The target is an HPt domain-containing protein from Aeromonadaceae, possibly a single domain of it: MLNWQQLQDQLPLLDNEQLSKMSQELGEPVLLRLLAVFLNDGQTQGQVLAQAYSAKDYVQMARSCHSLTAACGSYGAVRCQFLSEKLEQSAKQLDEALINQQFTAWQMALSETLALVKERLHQANS

The starting binder is an antibody Fv: VH: QVQLVESGGGVVQPGRSLRLSCAASGFTFSSYNMHWVRQTPDRGLEWVAIISRKGRMTFYADSVKGRFTISRDNYKNTLYLQMNSLRAEDTAVYFCARESGTSGPDIGLDYWGQGTLVTVSS VL: DIQMTQSPSTLSASVGDRVTITCRASQSVSNFLAWYQQKPGKAPKLLIYKASSLHTGVPSRFSGSGSGTEFTLTISGLQPDDFVTYYCLQLLLPSTFGQGTKVEIK

In silico complex, binder last:
């Protein structure tokens, strides 16, 4: 049986197959602009969630995680999507030990995911 | 050779609806994202909406969201703008425009129609 | 929507002058920024795309620079036909035009 840590390790940061399908259906120019929007939103929502975590505002954490789950799913950010779902559940249960562990994993996954998005935008411009 | 021709403008009362059309020729219409842009002397250019080349994605300016619908018929090479619940501030010349670049980040509105006037009289 | 603040609103200059028009975005738009010229009674004409790339057929006296939140259009050696209105457009989704800059003869 796999726990949440083992499950998130099996998920890629970005689902390249989903992004490729989006590019085929929408065109690369639309996909690139959507990725640029995701980069902006990810940075903003990441700061809001981190502030809520520092303040132990678990109600706000759950709200932010709910929004992040939808946003991450839309762009194939499957690891961040999974972690946002788990962190929302833990915040609603007020499980402080689990919140601390899941927030740390979430922070790493978001940082690495946004770096990959930046790289993809840079490669399209070269 | 690339040509965009808007039609369907006119005078309408507030609260009514109007449908604009943009007939495209001289290029492979289904390969290009398409936009609507409007202009008044007072406010200049205002971006209104985009539809992706296959019609899967649309985005709207906040000022028209929920009231306007962009659509396309790739078999008829025609772009549409359905304008519902019209307001006086929707009075403008409406342009359709082609987005350059079928791939990559080389994006701009490279061909424009002549515009069609919509007047919402109070 | 991302706000685009274009300055100045009006610019007075003489033929041969070098002028600069600025657009500032409320959030990063990466390099998804285009510049347009519009003559009275005509549709806008694309000058610059991708912040700094010159569109086909546009004279080399036009140049663009910037990325992220601040962008400039520079016209080096103004010609009589350049005394018209200029707009920036950020092309994220939703997109937004700047308010425009009218270049007038001094």
């Amino acid at each position: 049986m796999l726990n949440w840590q083992q499950l998130q390790d099996q998920l890629p940061l970005l689902d390249n197959e989903q992004l490729s399908k989006m590019s085929q259906e929408l065109g690369e120019p639309v996909l690139l602009r959507l990725l640029a929007v995701f980069l902006n939103d990810g940075q903003t929502q990441g700061q809001v969630l981190a502030q809520a975590y520092s303040a132990k505002d678990y109600v706000q954490m759950a709200r932010s995680c709910h929004s992040l789950t939808a946003a991450c799913g839309s762009y194939g950010a499957v690891r961040c999507q999974f972690l946002s779902e788990k962190l929302e559940q833990s915040a609603k249960q007020l499980d402080e030990a689990l919140i601390n562990q899941q927030f740390t994993a979430w922070q790493m996954a978001l940082s690495e995911t946004l770096a990959l998005v930046k790289e993809r935008l840079h490669q399209a411009n070269s | 050779q690339v040509q965009l021709v808007e039609s369907g403008g006119g005078v309408v009362q507030p609260g009514r609806s109007l449908r604009l059309s943009c007939a495209a020729s001289g290029f492979t219409f289904s390969s290009y994202n398409m936009h609507w842009v409007r202009q008044t002397p007072d406010r200049g250019l205002e971006w209104v909406a985009i539809i992706s080349r296959k019609g899967r994605m649309t985005f709207y300016a906040d000022s028209v969201k929920g009231r306007f619908t962009i659509s396309r018929d790739n078999y008829k090479n025609t772009l549409y703008l359905q304008m519902n619940s019209l307001r006086a501030e929707d009075t403008a010349v409406y342009f359709c425009a082609r987005e350059s670049g079928t791939s990559g980040p080389d994006i701009g509105l490279d061909y424009w129609g002549q515009g069609t006037l919509v007047t919402v009289s109070s | 929507d991302i706000q685009m603040t274009q300055s100045p609103s009006t610019l007075s200059a003489s033929v041969g002058d070098r002028v600069t028009i600025t657009c500032r975005a409320s959030q990063s738009v990466s390099n998804f920024l285009a510049w347009y010229q519009q003559k009275p009674g005509k549709a806008p004409k694309l000058l610059i795309y991708k912040a700094s790339s010159l569109h086909t057929g546009v004279p080399s006296r036009f140049s663009g620079s910037g990325s992220g939140t601040e962008f400039t259009l520079t016209i080096s050696g103004l010609q009589p036909d350049d005394f018209v209105t200029y707009y920036c457009l950020q092309l994220l989704l939703p997109s937004t035009f700047g308010q425009g800059t009218k270049v007038e003869i001094k």

The site is largely helical. Target Arg33 forms a salt bridge with VH Glu99, hydrogen bonds to the backbone of VL Leu91, and lies against VH Ile107 and VL Phe32, Leu92 and Leu93. CDR-H2 meets target Gln24, Glu25, Leu26 and Leu34, while CDR-L1 reaches target Asn40.

All structures and changes in binding described here are predicted, not measured. Binder residues are marked VH or VL, and unmarked residues belong to the target. Numbering is sequential along each chain.

## VH Ser103 to Glu

VH Ser103, in CDR-H3, only grazes target Glu28 and Pro29. Mutating it to Glu leaves predicted affinity about as it is. The glutamate is just as peripheral, which suggests that its charge finds no useful partner. The starting design remains the baseline.

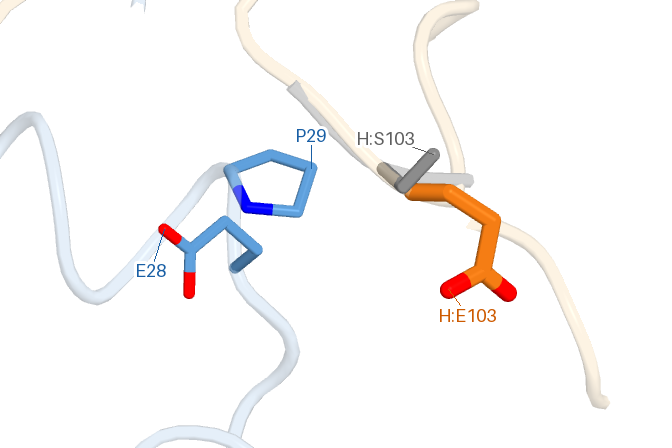
VH Ser103 to Glu, with the old side chain in gray, the new one in orange, and target Glu28 and Pro29 in blue. The close-ups each come from a single predicted structure, whose polar contacts are dashed; the text goes by what most predictions agree on, which may be fewer bonds.

## VH Glu99 to Phe, VL Leu92 to Val

VH Glu99 pairs with the charge of Arg33, and VL Leu92 rests against Arg33 and Val37. With Phe and Val installed respectively, the binder is predicted to be far inferior, and neither is kept.

The pose shifts. VH Phe99 contacts Val30 and Arg33, VL Val92 retains only Val37, and VH Phe59 and Ile107 lose their packing. Losing the salt bridge is a plausible cause, though the paired mutations cannot be judged separately.

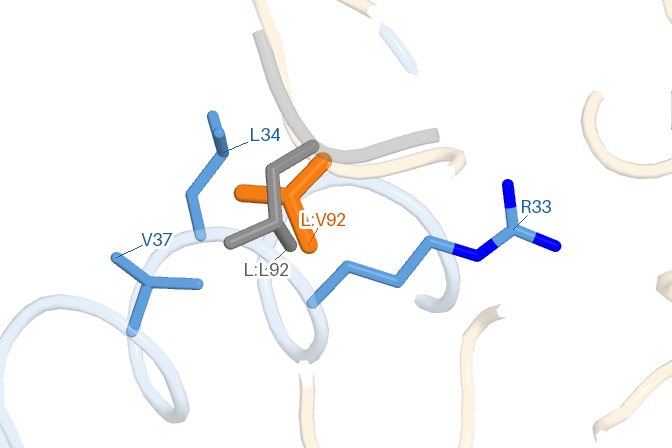
VL Leu92 to Val near target Arg33, Leu34 and Val37, with the old binder laid onto the new pose.

## VH Ser52 to Asp, VL Asn31 to Gln

VH Ser52 lightly contacts Leu26, and VL Asn31 does the same with Asn125. Modelled together, Asp and Gln at these positions hurt binding severely, so the baseline stands.

No reliable pose emerges, leaving no contacts to explain the loss. A carboxylate beside hydrophobic Leu26 could be costly, but either mutation may be responsible.

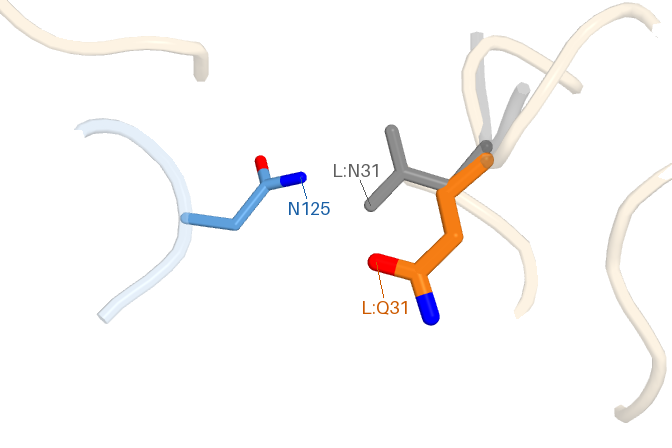
VL Asn31 to Gln near target Asn125, with the variant laid onto the baseline pose.

## VH Pro105 to Tyr, VL Gln27 to Thr

VH Pro105 skims Leu32, Ala124 and Asn125, while VL Gln27 just reaches Asn40. Changing them to Tyr and Thr leaves predicted affinity essentially unchanged, and the pair is not adopted.

VH Tyr105 hydrogen bonds to the Leu121 backbone and lies against Leu121, Ala124 and Asn125, while VL Thr27 stays marginal. The extra contact brings no evident net benefit, perhaps because the loop gives up the rigidity of proline.

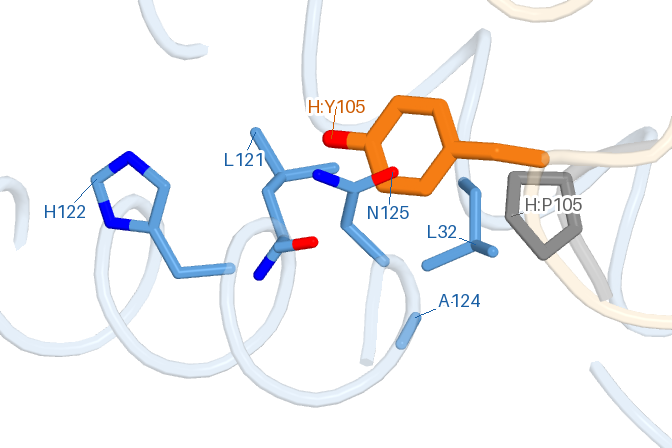
VH Pro105 to Tyr among target Leu32, Leu121, His122, Ala124 and Asn125.

## VL Leu91 to Gly

VL Leu91, in CDR-L3, engages Arg33 through a backbone hydrogen bond. With Gly installed, the variant is expected to be a much poorer binder and is set aside.

The hydrogen bond survives, but VL Leu93 loses contact with Arg33. New hydrogen bonds from VH Asn33 to the Leu26 backbone and from VH Ser52 to Glu25 do not compensate. The leucine side chain probably supports the loop's shape around Arg33, which flexible glycine cannot do.

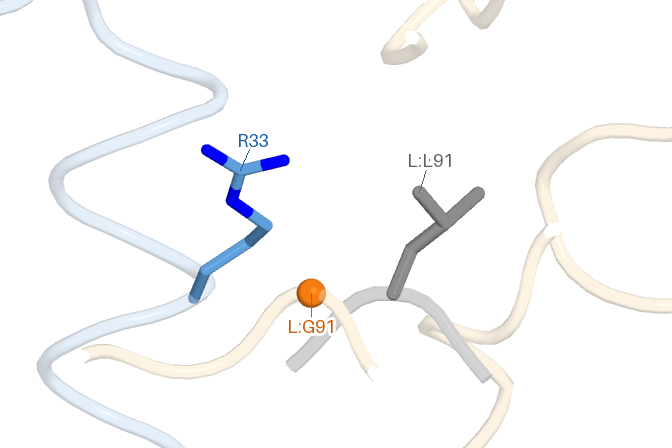
VL Leu91 to Gly beside target Arg33.

## VH Ile50 to Ser

VH Ile50, in CDR-H2, makes only glancing contact with Arg33. Replacing it with Ser hurts computed binding, so isoleucine stays.

The serine has no persistent target contact. As in the preceding variant, VL Leu93 leaves Arg33 while VH Asn33 and Ser52 pick up target Leu26 and Glu25. Hydrophobic bulk here may help brace the walls of the arginine's pocket.

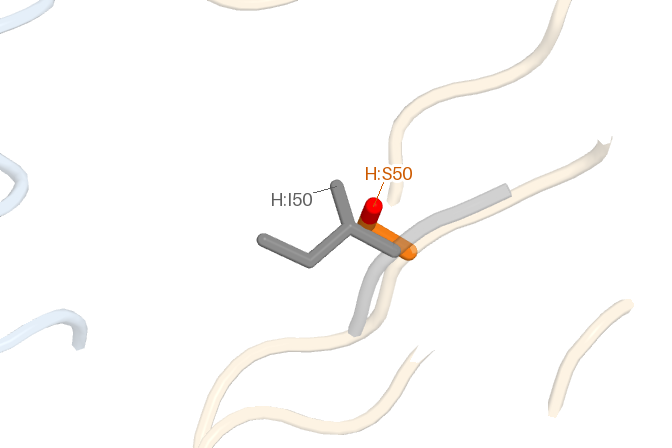
VH Ile50 to Ser, with the old binder laid onto the new pose and no target residue close enough to draw.

## VH Glu99 to Val

This variant changes only VH Glu99, the salt bridge partner of Arg33. Val sharply weakens predicted affinity and is not kept.

The binder no longer has a dependable pose. Valine can neither balance the arginine's charge nor hydrogen bond through its side chain. Together with the earlier variant carrying Phe here, this points to a need for the carboxylate.

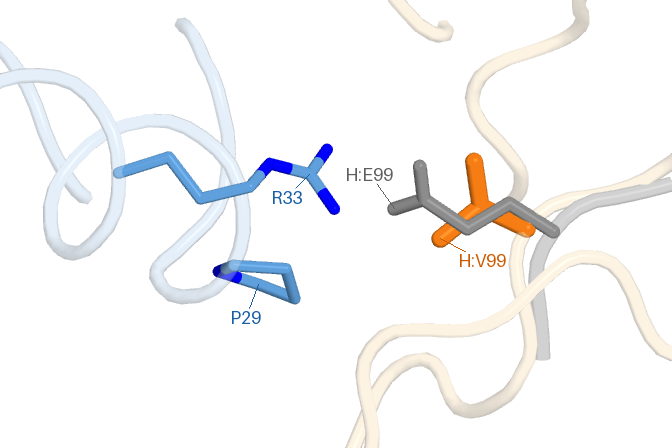
VH Glu99 to Val near target Pro29 and Arg33, with the variant laid onto the baseline pose.

## VH Ile107 to Phe

VH Ile107, in CDR-H3, sits against Pro29 and Arg33. With Phe in its place, the binder is predicted to be inferior, and the baseline holds.

The ring loses Pro29 and scarcely reaches Arg33, although VL Phe32 gains contact with Leu121. This space seems to suit a branched aliphatic side chain better than a large flat one.

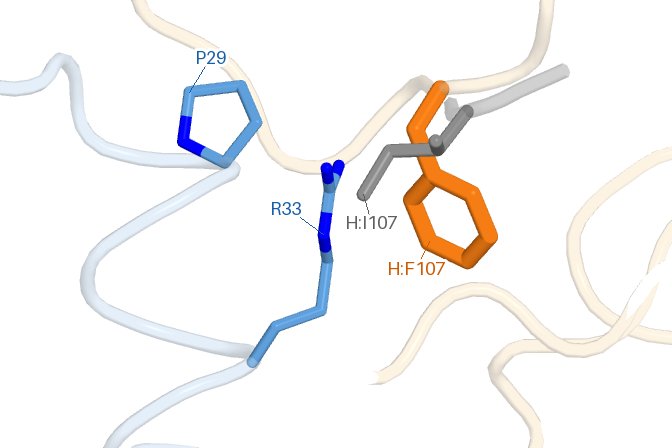
VH Ile107 to Phe beside target Pro29 and Arg33.

## VH Arg53 to Phe

VH Arg53, in CDR-H2, hydrogen bonds to the backbone of Gln24. When modelled, Phe here helps binding, and this variant becomes the baseline.

The ring trades that hydrogen bond for packing against Leu26 and Gly27, where a target helix gives way to a loop. Glycine leaves its backbone accessible, so the patch probably suits a flat nonpolar group better than a flexible charged one.

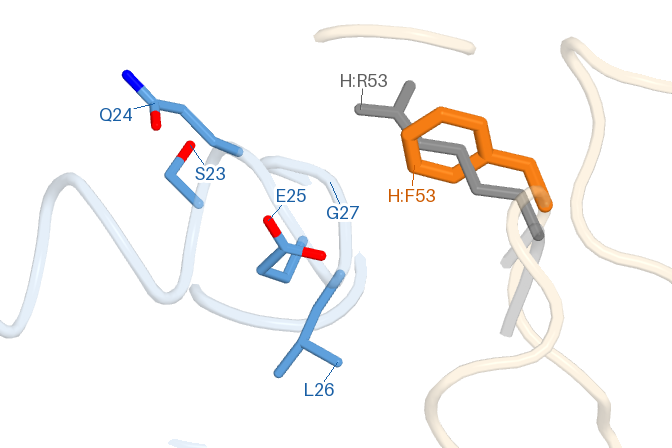
VH Arg53 to Phe alongside target Ser23, Gln24, Glu25, Leu26 and Gly27.

## VL Phe32 to Leu

VL Phe32, in CDR-L1, covers target Leu32 and Arg33. Mutating it to Leu greatly weakens predicted affinity relative to the new baseline, so Phe is retained.

The smaller side chain keeps Arg33 but loses target Leu32, and VL Leu92 also comes away from Arg33. Hydrophobicity alone appears insufficient: the broad ring likely spans both target residues and supports neighboring packing.

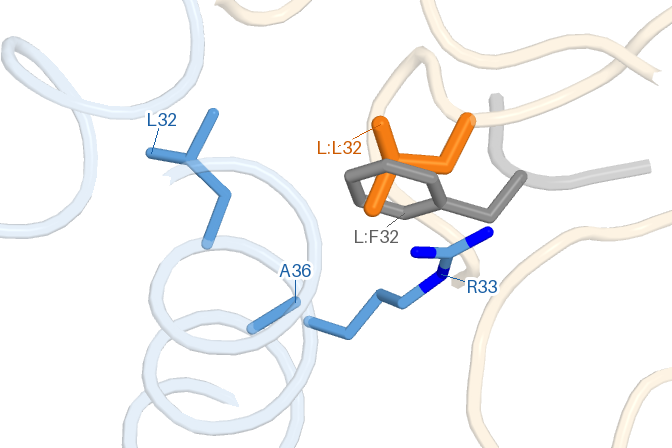
VL Phe32 to Leu facing target Leu32, Arg33 and Ala36.

## VH Phe59 to Tyr, VH Ile107 to Val

VH Phe59 contacts Leu34, and VH Ile107 contacts Pro29 and Arg33. With Tyr and Val installed, the binder is predicted to be roughly equivalent, and the baseline is unchanged.

VH Tyr59 still meets Leu34. VH Val107 keeps Arg33 but loses Pro29, while the VH Gly104 backbone gains a hydrogen bond to Glu28. These conservative mutations may each be tolerated, or their effects may cancel.

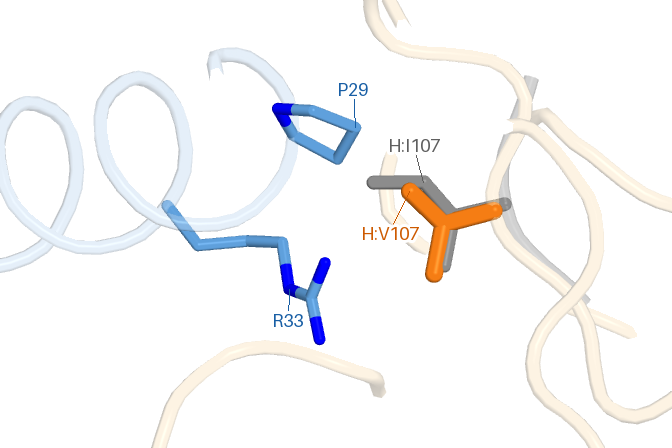
VH Ile107 to Val beside target Pro29 and Arg33.

## VH Phe53 to Gln, VL Leu93 to Pro

VH Phe53 lies over Leu26 and Gly27, and VL Leu93 flanks Arg33. The combination of Gln and Pro badly hurts computed binding and is dropped.

Without a trustworthy pose, the cause is uncertain. Glutamine removes the ring that helped earlier, and proline could distort CDR-L3 beside the arginine.

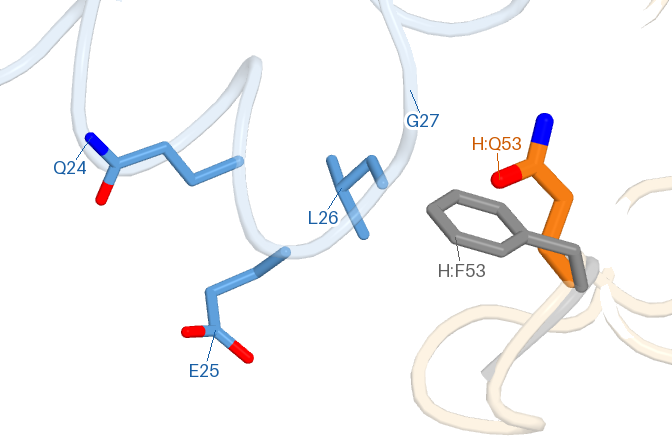
VH Phe53 to Gln near target Gln24 through Gly27, with the variant laid onto the baseline pose.

## VL Leu91 to Tyr

VL Leu91, whose backbone hydrogen bonds to Arg33, now becomes Tyr. The mutation weakens predicted affinity and is not carried forward.

Tyrosine keeps the bond and adds packing against Arg33, but the pose shifts. VH Phe53 loses Gly27, VH Lys54 loses the Gln24 backbone and VH Pro105 loses Asn125, while the VH Asn33 and Ser52 contacts reappear. Since glycine also fares poorly, leucine's intermediate size seems to fit best.

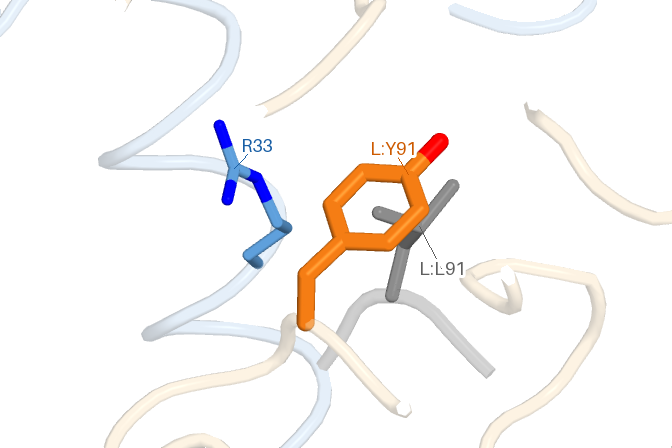
VL Leu91 to Tyr beside target Arg33.

## VL Ser30 to Tyr

VL Ser30, in CDR-L1, only brushes Ala36. With Tyr installed, the binder is predicted to be superior, and the mutation joins VH Phe53 in the baseline.

Tyrosine lies along Ala36, Leu39 and Asn40 and hydrogen bonds to Asn40. Elsewhere, VH Lys54 gains a salt bridge with Glu25. A large ring with a polar tip probably suits this mixed helical surface, most of which serine cannot reach.

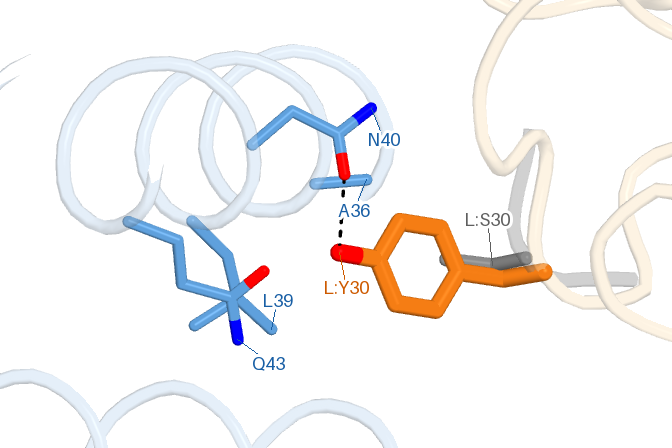
VL Ser30 to Tyr alongside target Ala36, Leu39, Asn40 and Gln43.

## VH Gly104 to Asn

VH Gly104 sits at the fringe of Pro29. In the model, Asn neither clearly helps nor hurts binding, so glycine stays.

The asparagine remains barely in contact with Pro29, and VH Pro105 loses its packing against Asn125. The added amide apparently finds no partner.

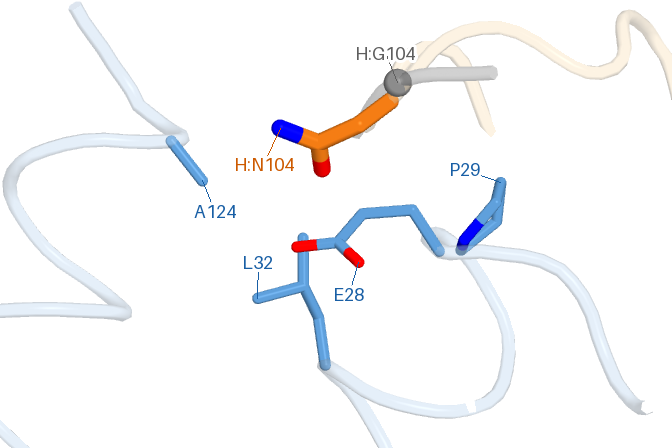
VH Gly104 to Asn near target Glu28, Pro29, Leu32 and Ala124.

## VH Phe53 to Glu, VL Phe32 to Ile

VH Phe53 covers Leu26 and Gly27, while VL Phe32 covers target Leu32 and Arg33. Replacing them with Glu and Ile weakens predicted affinity drastically, and the baseline stands.

The binder adopts a different pose, with VH Glu53 just reaching Asn125 and VL Ile32 against Leu34 and Val37. Removing both rings probably costs the packing that orients the Fv, though their shares are unresolved.

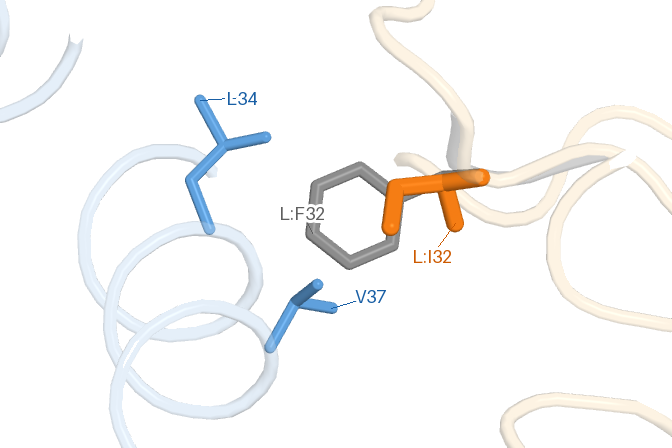
VL Phe32 to Ile near target Leu34 and Val37, with the old binder laid onto the new pose.

## VH Pro105 to Ser, VL Leu33 to Phe

In the current baseline, VH Pro105 rests against Ala124 and Asn125, while VL Leu33 has no stable target contact. Ser and Phe together help computed binding, and both enter the baseline.

VH Ser105 hydrogen bonds to the Ala124 backbone and to Asn125. VL Phe33 still makes no steady contact, and the salt bridge between VH Lys54 and Glu25 is lost. A small hydroxyl-bearing side chain may suit the polar end of this helix, but VL Phe33 could contribute by supporting CDR-L1, so the gain belongs to the pair.

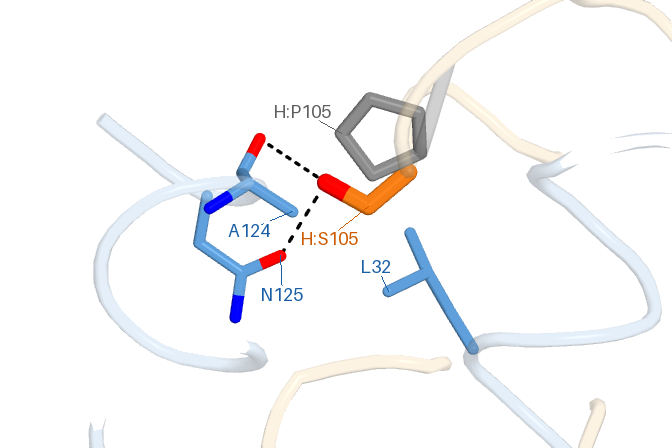
VH Pro105 to Ser near target Leu32, Ala124 and Asn125.

## The resulting design and what the target favors

The best design carries VH Arg53 to Phe, VH Pro105 to Ser, VL Ser30 to Tyr and VL Leu33 to Phe. It is predicted to bind far better than the start, with a confidently modelled interface.

Its sequence is: VH: QVQLVESGGGVVQPGRSLRLSCAASGFTFSSYNMHWVRQTPDRGLEWVAIISFKGRMTFYADSVKGRFTISRDNYKNTLYLQMNSLRAEDTAVYFCARESGTSGSDIGLDYWGQGTLVTVSS VL: DIQMTQSPSTLSASVGDRVTITCRASQSVYNFFAWYQQKPGKAPKLLIYKASSLHTGVPSRFSGSGSGTEFTLTISGLQPDDFVTYYCLQLLLPSTFGQGTKVEIK

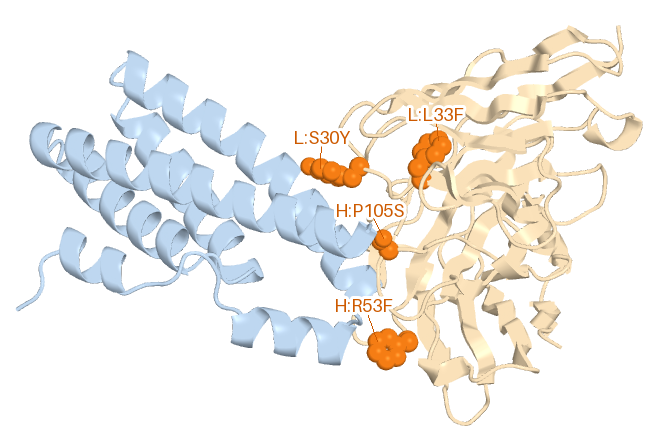
The whole final complex, with the target in pale blue, the binder in pale orange and side chains that differ from the start as orange spheres.

The predictions favor a binder built around target Arg33, with a carboxylate at VH 99, an aromatic ring at VL 32 and a branched aliphatic side chain at VH 107. VL Leu92 and Leu93 complete the packing, while VL Leu91 and VH Ile50 appear to provide support despite little direct side-chain contact.

Predicted gains lie around this core: Phe at VH 53 over Leu26 and Gly27, and Tyr at VL 30 along Ala36, Leu39 and Asn40. Ser at VH 105, facing Ala124 and Asn125, is favored in combination with VL Phe33. The larger polar residues tried at VH 103 and 104 offer no clear benefit.

The predictions argue against removing the charge partner of Arg33, replacing the VL 32 ring with an aliphatic group, putting Phe at VH 107 or Ser at VH 50, and making VL 91 much smaller or larger. They favor preserving the fit around the arginine and adding complementary contacts at its edges.